# Editing a nanobody against a Bordetella DUF1488 protein

Our target is a DUF1488 family protein from Bordetella.

Target sequence: MFDETARFSPNPKGVAFAFDDRGGDPCVGWVSVDALAELMGKDLSQSEALAAYEKHFCRIHAIVERKISVSQGSRVFVEDLFGA

Starting nanobody, numbered sequentially along the chain: QVQLVESGGGSVQAGGSLRLSCAASGSTSSIFAVGWFRQAPGKEREGVAALIKIIGFTYYADSVKGRFTVSLDNAKNTVYLQMNSLKPEDTALYYCAASTKFIYKILSAKEYDYWGQGTQVTVSA

Co-folded model of the target and the binder:
Amino acid sequence: MFDETARFSPNPKGVAFAFDDRGGDPCVGWVSVDALAELMGKDLSQSEALAAYEKHFCRIHAIVERKISVSQGSRVFVEDLFGA
Amino acid sequence: QVQLVESGGGSVQAGGSLRLSCAASGSTSSIFAVGWFRQAPGKEREGVAALIKIIGFTYYADSVKGRFTVSLDNAKNTVYLQMNSLKPEDTALYYCAASTKFIYKILSAKEYDYWGQGTQVTVSA
């Protein structure tokens, strides 16, 4: 899935992206490079991190929606890949 | 800590334009986001536009899309709100706000830690 809003965000390293929540409010999400690397099974350059985000778009956004529903924010870390 | 000072408010006829300025000082390198908010008498403060500084994202409330533009001058640590095609319903006290931490609801006032004093915008019919 191509997402033209996605940007590499340094310190801490991650990919930031825009989305609207279910109420239509504009939001920012973020996924760590470490989480993207876990999904890809290798270390990632900046451009590879953007590509990994696009490859795993649906899973990352599903995690964000789940975390929002339990008031855990919109950032995705490695531990979020494993259910909690 | 961050200090914010708004300027550029005033009175204008409907259809006119105004440019608001928000000058930031202090620990400005820590700013994650800057937002413009407005409050009309008897109403709750509402998000109008925002900029996520590190990645350059800009967002607008539906009521101002296509009419308002937010921009940043890094050299001056100043964020602008260009307001075009102004309507009487844009009349409000306009505030600049900043967050030094990650926020996810970009137009939610609760997400922002630092606030300016406000600048009045009045649009006459």

All the structures and outcomes we discuss come from a prediction model, not from measurement, and real binding may differ.

## Step 1: Lys105Tyr + Leu107Ile

Within the binder's CDR3, Lys105Tyr + Leu107Ile increases predicted affinity for the target. The lysine forms salt bridges with target Asp21 and Asp25. Tyrosine gives up the charge but hydrogen-bonds to Asp21 and lies against Asp25 and Cys27, while position 107 touches target Pro26 before and after. The ring's broader surface may help, though we cannot separate the two edits. We carry both forward as our working design.

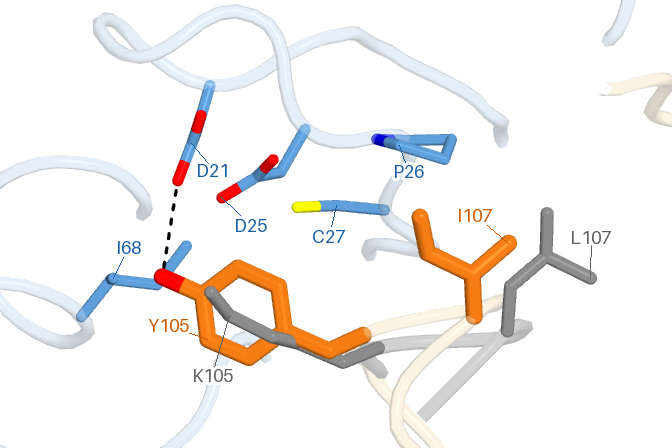
Lys105Tyr + Leu107Ile near target Asp21, Asp25, Pro26 and Cys27, with old side chains in gray, new ones in orange and target residues in blue. These views use one predicted model apiece and draw its polar contacts as dashes; some don't hold up in repeat predictions, and the text doesn't count them.

## Step 2: Thr58Ile

Between the working design and the Thr58Ile variant, neither is clearly the better predicted binder. This CDR2 position makes no lasting contact with the target as either residue, so the extra hydrophobic surface presumably has nothing to meet. We keep threonine.

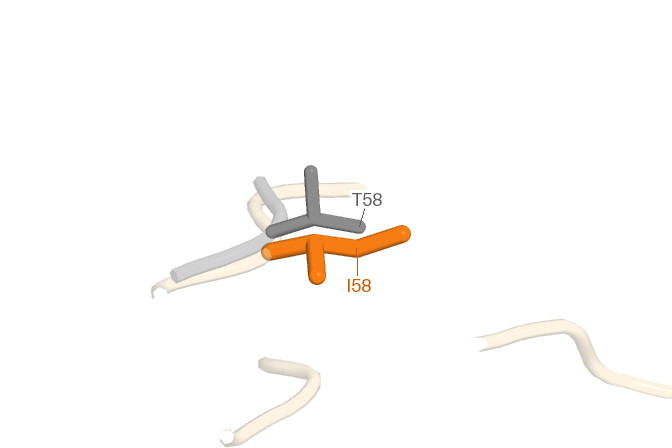
Thr58Ile, with no target residue near enough to draw.

## Step 3: Phe102Arg

Set Phe102Arg against the working design, and the predicted advantage goes to the working design. In CDR3, the phenylalanine rests against target Val28, Gly29, Trp30 and Arg75. Arginine trades those contacts for a hydrogen bond to target Ser9 and brings its positive charge close to Arg75. Lost packing and repulsion probably outweigh the new bond, and phenylalanine stays.

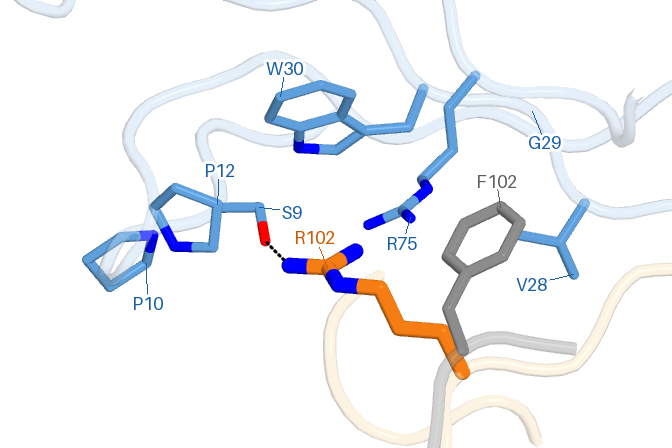
Phe102Arg among target Ser9, Val28, Gly29, Trp30 and Arg75.

## Step 4: Thr28Val

So, Thr28Val versus the working design: they are expected to bind about equally. We are in the binder's CDR1, swapping a hydroxyl for a methyl group. Neither side chain engages the target consistently, which fits the outcome, and we leave threonine in place.

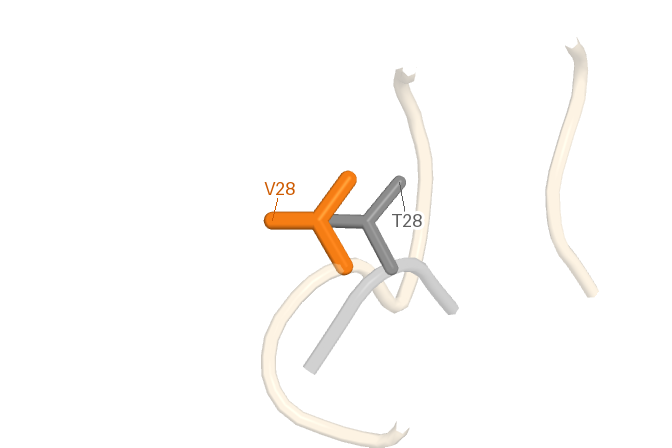
Thr28Val, with no target residue within drawing range.

## Step 5: Tyr104Phe

For Tyr104Phe, the model expects binding to strengthen. Removing the hydroxyl from this CDR3 residue preserves its backbone hydrogen bond with target Val28 and its contacts with Gly73 and Ser74. It no longer touches target Ile68, while binder Phe32 now reaches Val28. Perhaps a smaller side chain lets the loop settle more comfortably. Phe104 joins the working design.

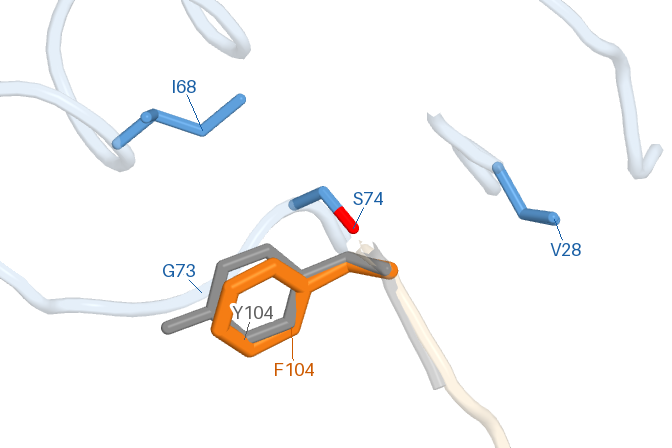
Tyr104Phe beside target Val28, Ile68, Gly73 and Ser74.

## Step 6: Ile55Phe + Phe104Tyr

Within the binder, Ile55Phe + Phe104Tyr sharply decreases predicted affinity. In CDR2, Ile55 sits against target Arg7, Ala16, Phe17 and Ala18. Phenylalanine keeps Ala16, reaches Ser9 and Val28, and makes a backbone hydrogen bond to Arg7, while binder Phe57 gains contacts with Arg7, Ala16 and Phe17.

Tyr104 recovers target Ile68, but binder Phe32 loses Val28 and binder Ile106 loses Cys27. Because the pair also undoes our last gain, we cannot tell how much the ring at 55 costs. We adopt neither edit.

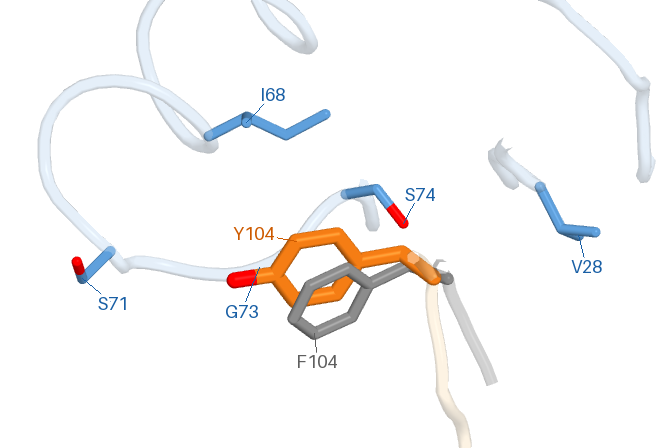
The Phe104Tyr edit of this pair, with target Val28, Ile68, Gly73 and Ser74.

## Step 7: Ile55Thr

Of the working design and the Ile55Thr variant, the better predicted binder is the working design, by a wide margin. Threonine holds on to target Arg7 but lets go of Ala16, Phe17 and Ala18. Binder Phe32 also loses Val28, and binder Phe104 loses Gly73. Threonine is branched like isoleucine but shorter and polar, so it probably covers this largely nonpolar patch poorly. Isoleucine stays.

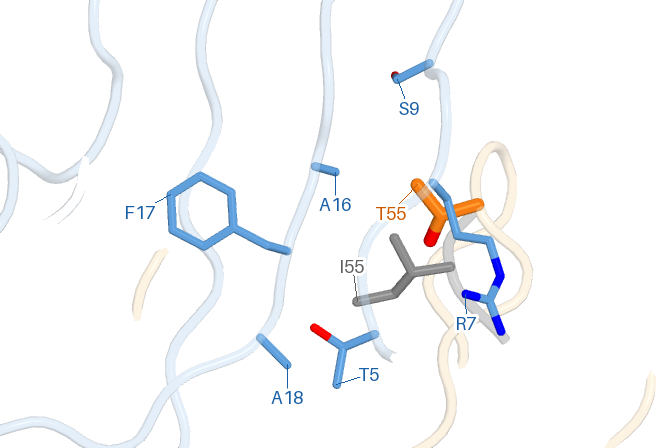
Ile55Thr by target Arg7, Ala16, Phe17 and Ala18.

## Step 8: Ile52Phe + Ile103Thr

Compare Ile52Phe + Ile103Thr with the working design, and the model favors the working design heavily. Beforehand, Ile52 in CDR2 leans on target Val28, which Ile103 in CDR3 only grazes. Afterwards, the model cannot place the binder reliably, so we have no new contacts to read. Crowding by the ring is plausible, but either edit could be responsible, and we drop both.

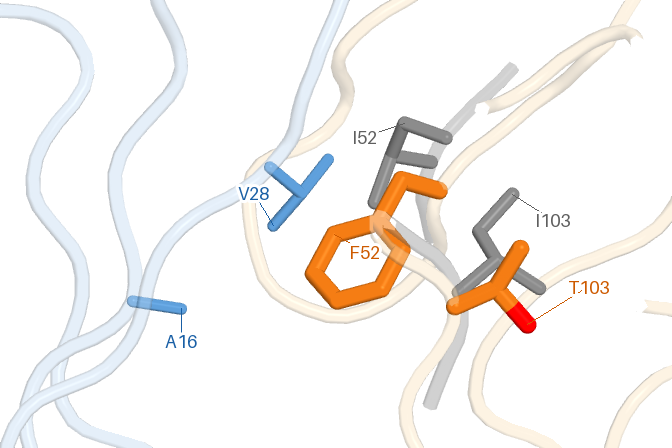
Ile52Phe + Ile103Thr near target Ala16 and Val28.

## Step 9: Ile52Leu

Now Ile52Leu versus the working design: the variant is predicted to bind more weakly. Leucine still touches target Val28, but binder Phe32 loses that residue, and binder Ile55 loses target Phe17 and Ala18. Leucine is the same size as isoleucine, so the position of the branch seems to matter, perhaps by supporting the neighboring side chains. We keep Ile52.

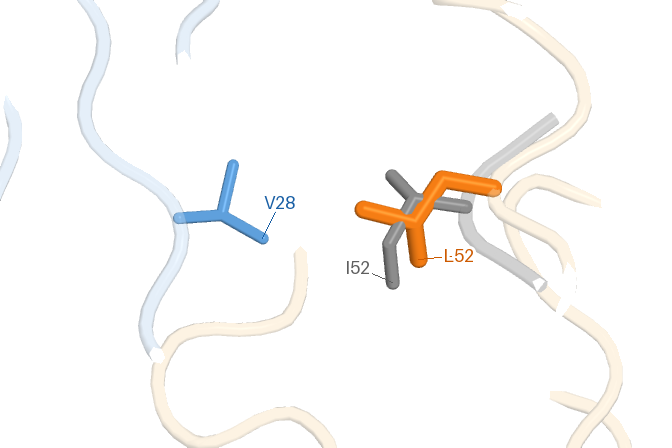
Ile52Leu next to target Val28.

## Step 10: Tyr59Ile

With Tyr59Ile, the model expects binding to fall steeply. Both side chains reach from CDR2 to target Pro26, but in the variant, binder Ile106 loses its backbone hydrogen bond with Pro26 and its contact with target Cys27. Aromatic rings pair well with proline, and this one may also help hold CDR3 in position. Tyrosine remains.

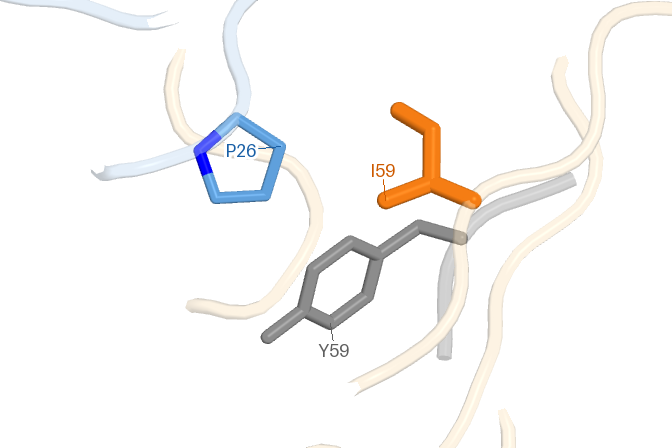
Tyr59Ile alongside target Pro26.

## Step 11: Ile55Ser

The Ile55Ser edit greatly decreases the binder's predicted affinity. Where isoleucine covers target Arg7, Ala16, Phe17 and Ala18, serine leaves the model without a trustworthy arrangement of the complex. Together with the threonine result, this suggests that the patch needs more hydrophobic surface than a small polar residue offers. We retain Ile55.

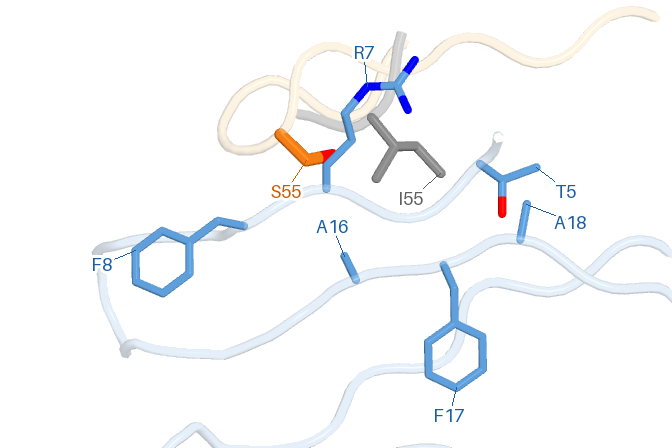
Ile55Ser with target Arg7, Ala16, Phe17 and Ala18.

## Step 12: Phe104Thr

Of the working design and the Phe104Thr variant, the better predicted binder is the variant, by far. The backbone hydrogen bond with target Val28 survives. Threonine gives up Gly73, but it touches Ile68, stays against Ser74 and adds a hydrogen bond to that serine.

Notice that tyrosine also touches Ile68 and also has a hydroxyl, yet fares worse than phenylalanine. The likely benefit is a compact side chain with its hydroxyl at the right distance for Ser74. Thr104 enters the working design.

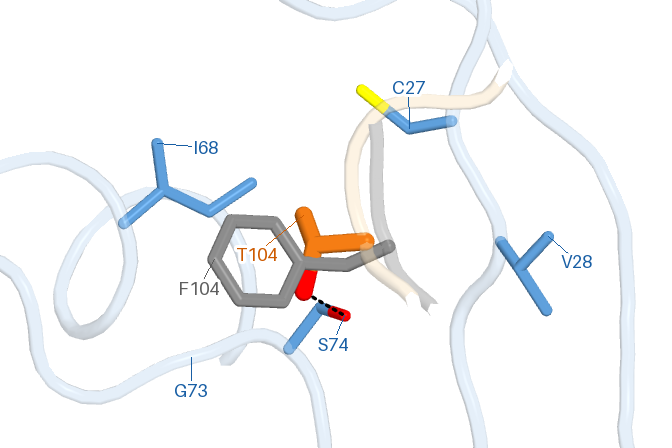
Phe104Thr among target Val28, Ile68, Gly73 and Ser74.

## Step 13: Ile55Asp + Thr104Tyr

Put Ile55Asp + Thr104Tyr against the working design, and the working design has a large predicted advantage. The pair replaces the isoleucine touching target Arg7, Ala16 and Phe17, and the threonine bonded to target Ser74. No dependable binding geometry emerges, so we have no evidence that aspartate pairs with Arg7. Both edits run against earlier trends, but their shares of the loss are unknown. Neither is kept.

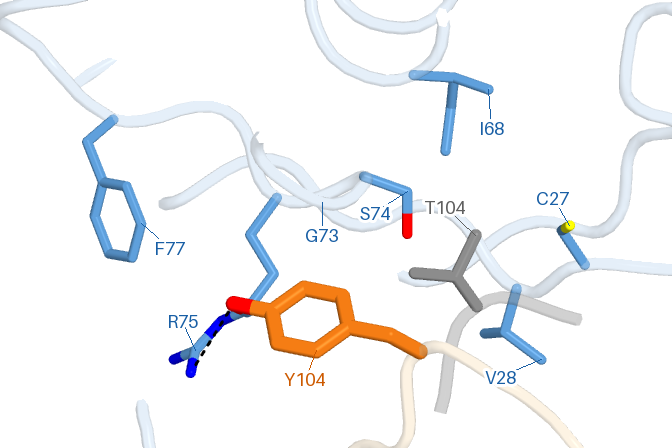
The Thr104Tyr edit of this pair, with target Val28, Ile68, Gly73 and Ser74.

## Step 14: Ile54Met

So, Ile54Met versus the working design: predicted binding is about the same. Isoleucine at this CDR2 position touches target Ser9, and the longer methionine reaches Ala16 as well. An added contact need not bring a gain, perhaps here because it means restraining a flexible side chain. We stay with isoleucine.

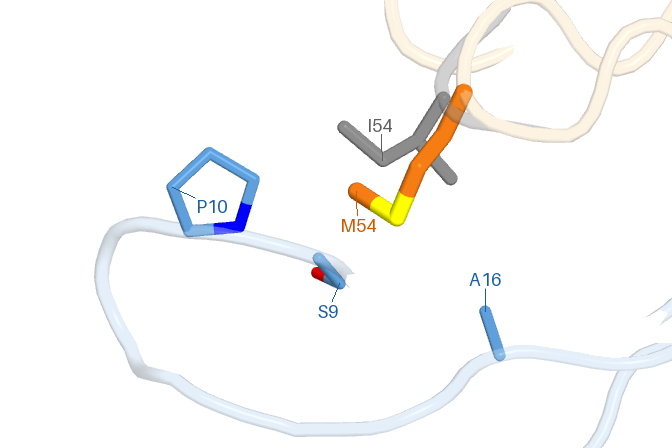
Ile54Met near target Ser9, Pro10 and Ala16.

## Step 15: Phe57Met

For Phe57Met, the model expects binding to weaken. The CDR2 ring spans target Thr5 and Ala18, whereas methionine keeps Ala18 and exchanges Thr5 for Phe17. Binder Ile55 loses Phe17, and target Cys27 now touches binder Thr104 in place of Ile106. A flat, rigid ring may suit this surface better than a flexible chain. Phe57 stays.

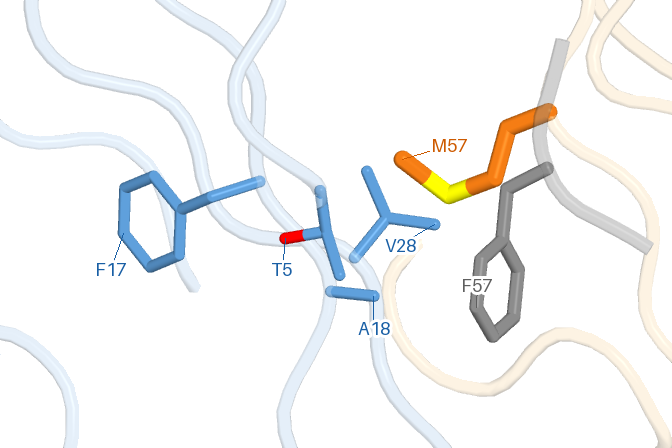
Phe57Met beside target Thr5, Phe17 and Ala18.

## Step 16: Phe102Trp

Within the binder, Phe102Trp lowers predicted affinity. Tryptophan preserves the contacts with target Val28, Gly29, Trp30 and Arg75 and adds a hydrogen bond to Ser74, while binder Tyr105 gains target Ile68. The contacts do not explain the loss, although the larger ring might fit less easily. We keep phenylalanine.

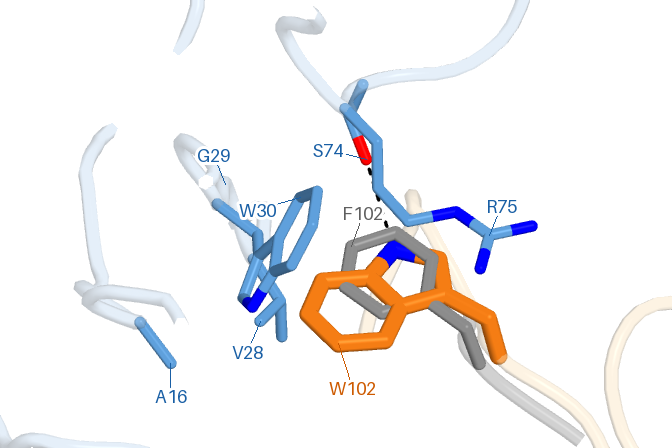
Phe102Trp with target Val28, Gly29, Trp30, Ser74 and Arg75.

## Step 17: Tyr59Leu + Ile107Val

Between the working design and Tyr59Leu + Ile107Val, the working design is much the better predicted binder. Valine at 107 still touches target Pro26, but leucine at 59 no longer does so steadily. Binder Ile55 exchanges target Phe17 for Ser9, and target Cys27 passes from binder Ile106 to Thr104. The Tyr59Ile result makes the missing ring a suspect, though valine may contribute. We take neither edit.

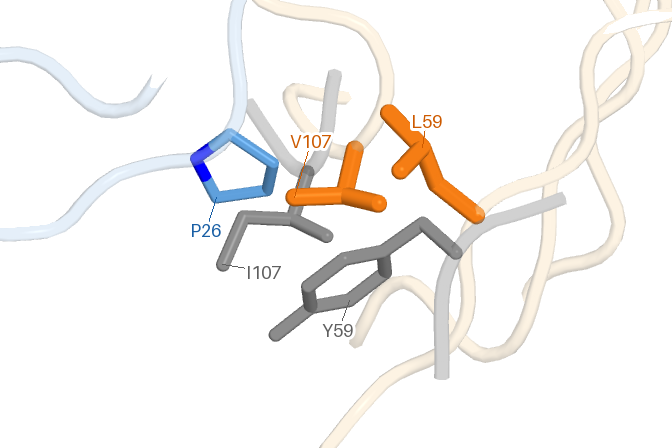
Tyr59Leu + Ile107Val around target Pro26.

## The final design

The best design overall is the one from step 12, which differs from the start by Tyr104Thr + Lys105Tyr + Leu107Ile. It is predicted to bind far better than the starting nanobody, and the model is confident about its interface.

Final sequence: QVQLVESGGGSVQAGGSLRLSCAASGSTSSIFAVGWFRQAPGKEREGVAALIKIIGFTYYADSVKGRFTVSLDNAKNTVYLQMNSLKPEDTALYYCAASTKFITYIISAKEYDYWGQGTQVTVSA

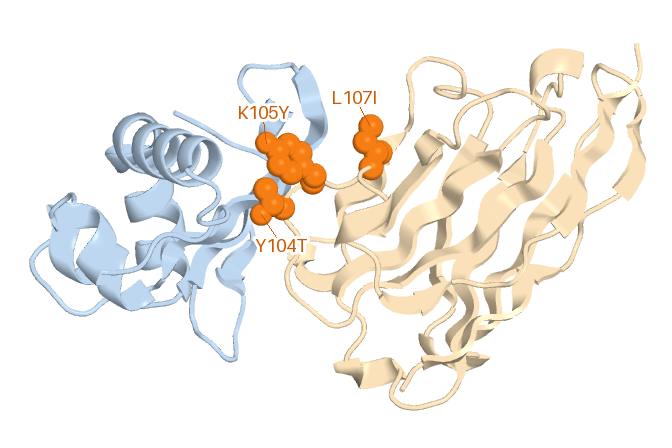
The whole final complex, with the target in pale blue, the binder in pale orange and side chains that differ from the start as orange spheres.

## What this target wants from a binder

The predictions favor a CDR3 that runs along the target's strand from Pro26 to Trp30, with backbone hydrogen bonds from binder 104 to Val28 and from binder 106 to Pro26. They prefer phenylalanine at 102, against target Trp30 and Arg75, and a small threonine at 104, bonded to target Ser74. Binder Ile106 covers Pro26, Cys27 and Val28. Tyr105, by target Asp21 and Asp25, and Ile107, by Pro26, are supported as a pair.

In CDR2, they favor hydrophobic side chains of particular shapes: isoleucine at 52 against target Val28, isoleucine at 55 against Arg7, Ala16 and Phe17, and aromatic rings at 57, over Thr5 and Ala18, and at 59, beside Pro26. Binder positions 28, 54 and 58 tolerate the edits tried, without benefit.

The predictions argue against small polar residues at binder 55, leucine at 52, losing the ring at 57 or 59, a bulky ring at 104, and arginine or tryptophan at 102. Throughout, they appear to reward a side chain that fits its site over one that simply touches more of the target.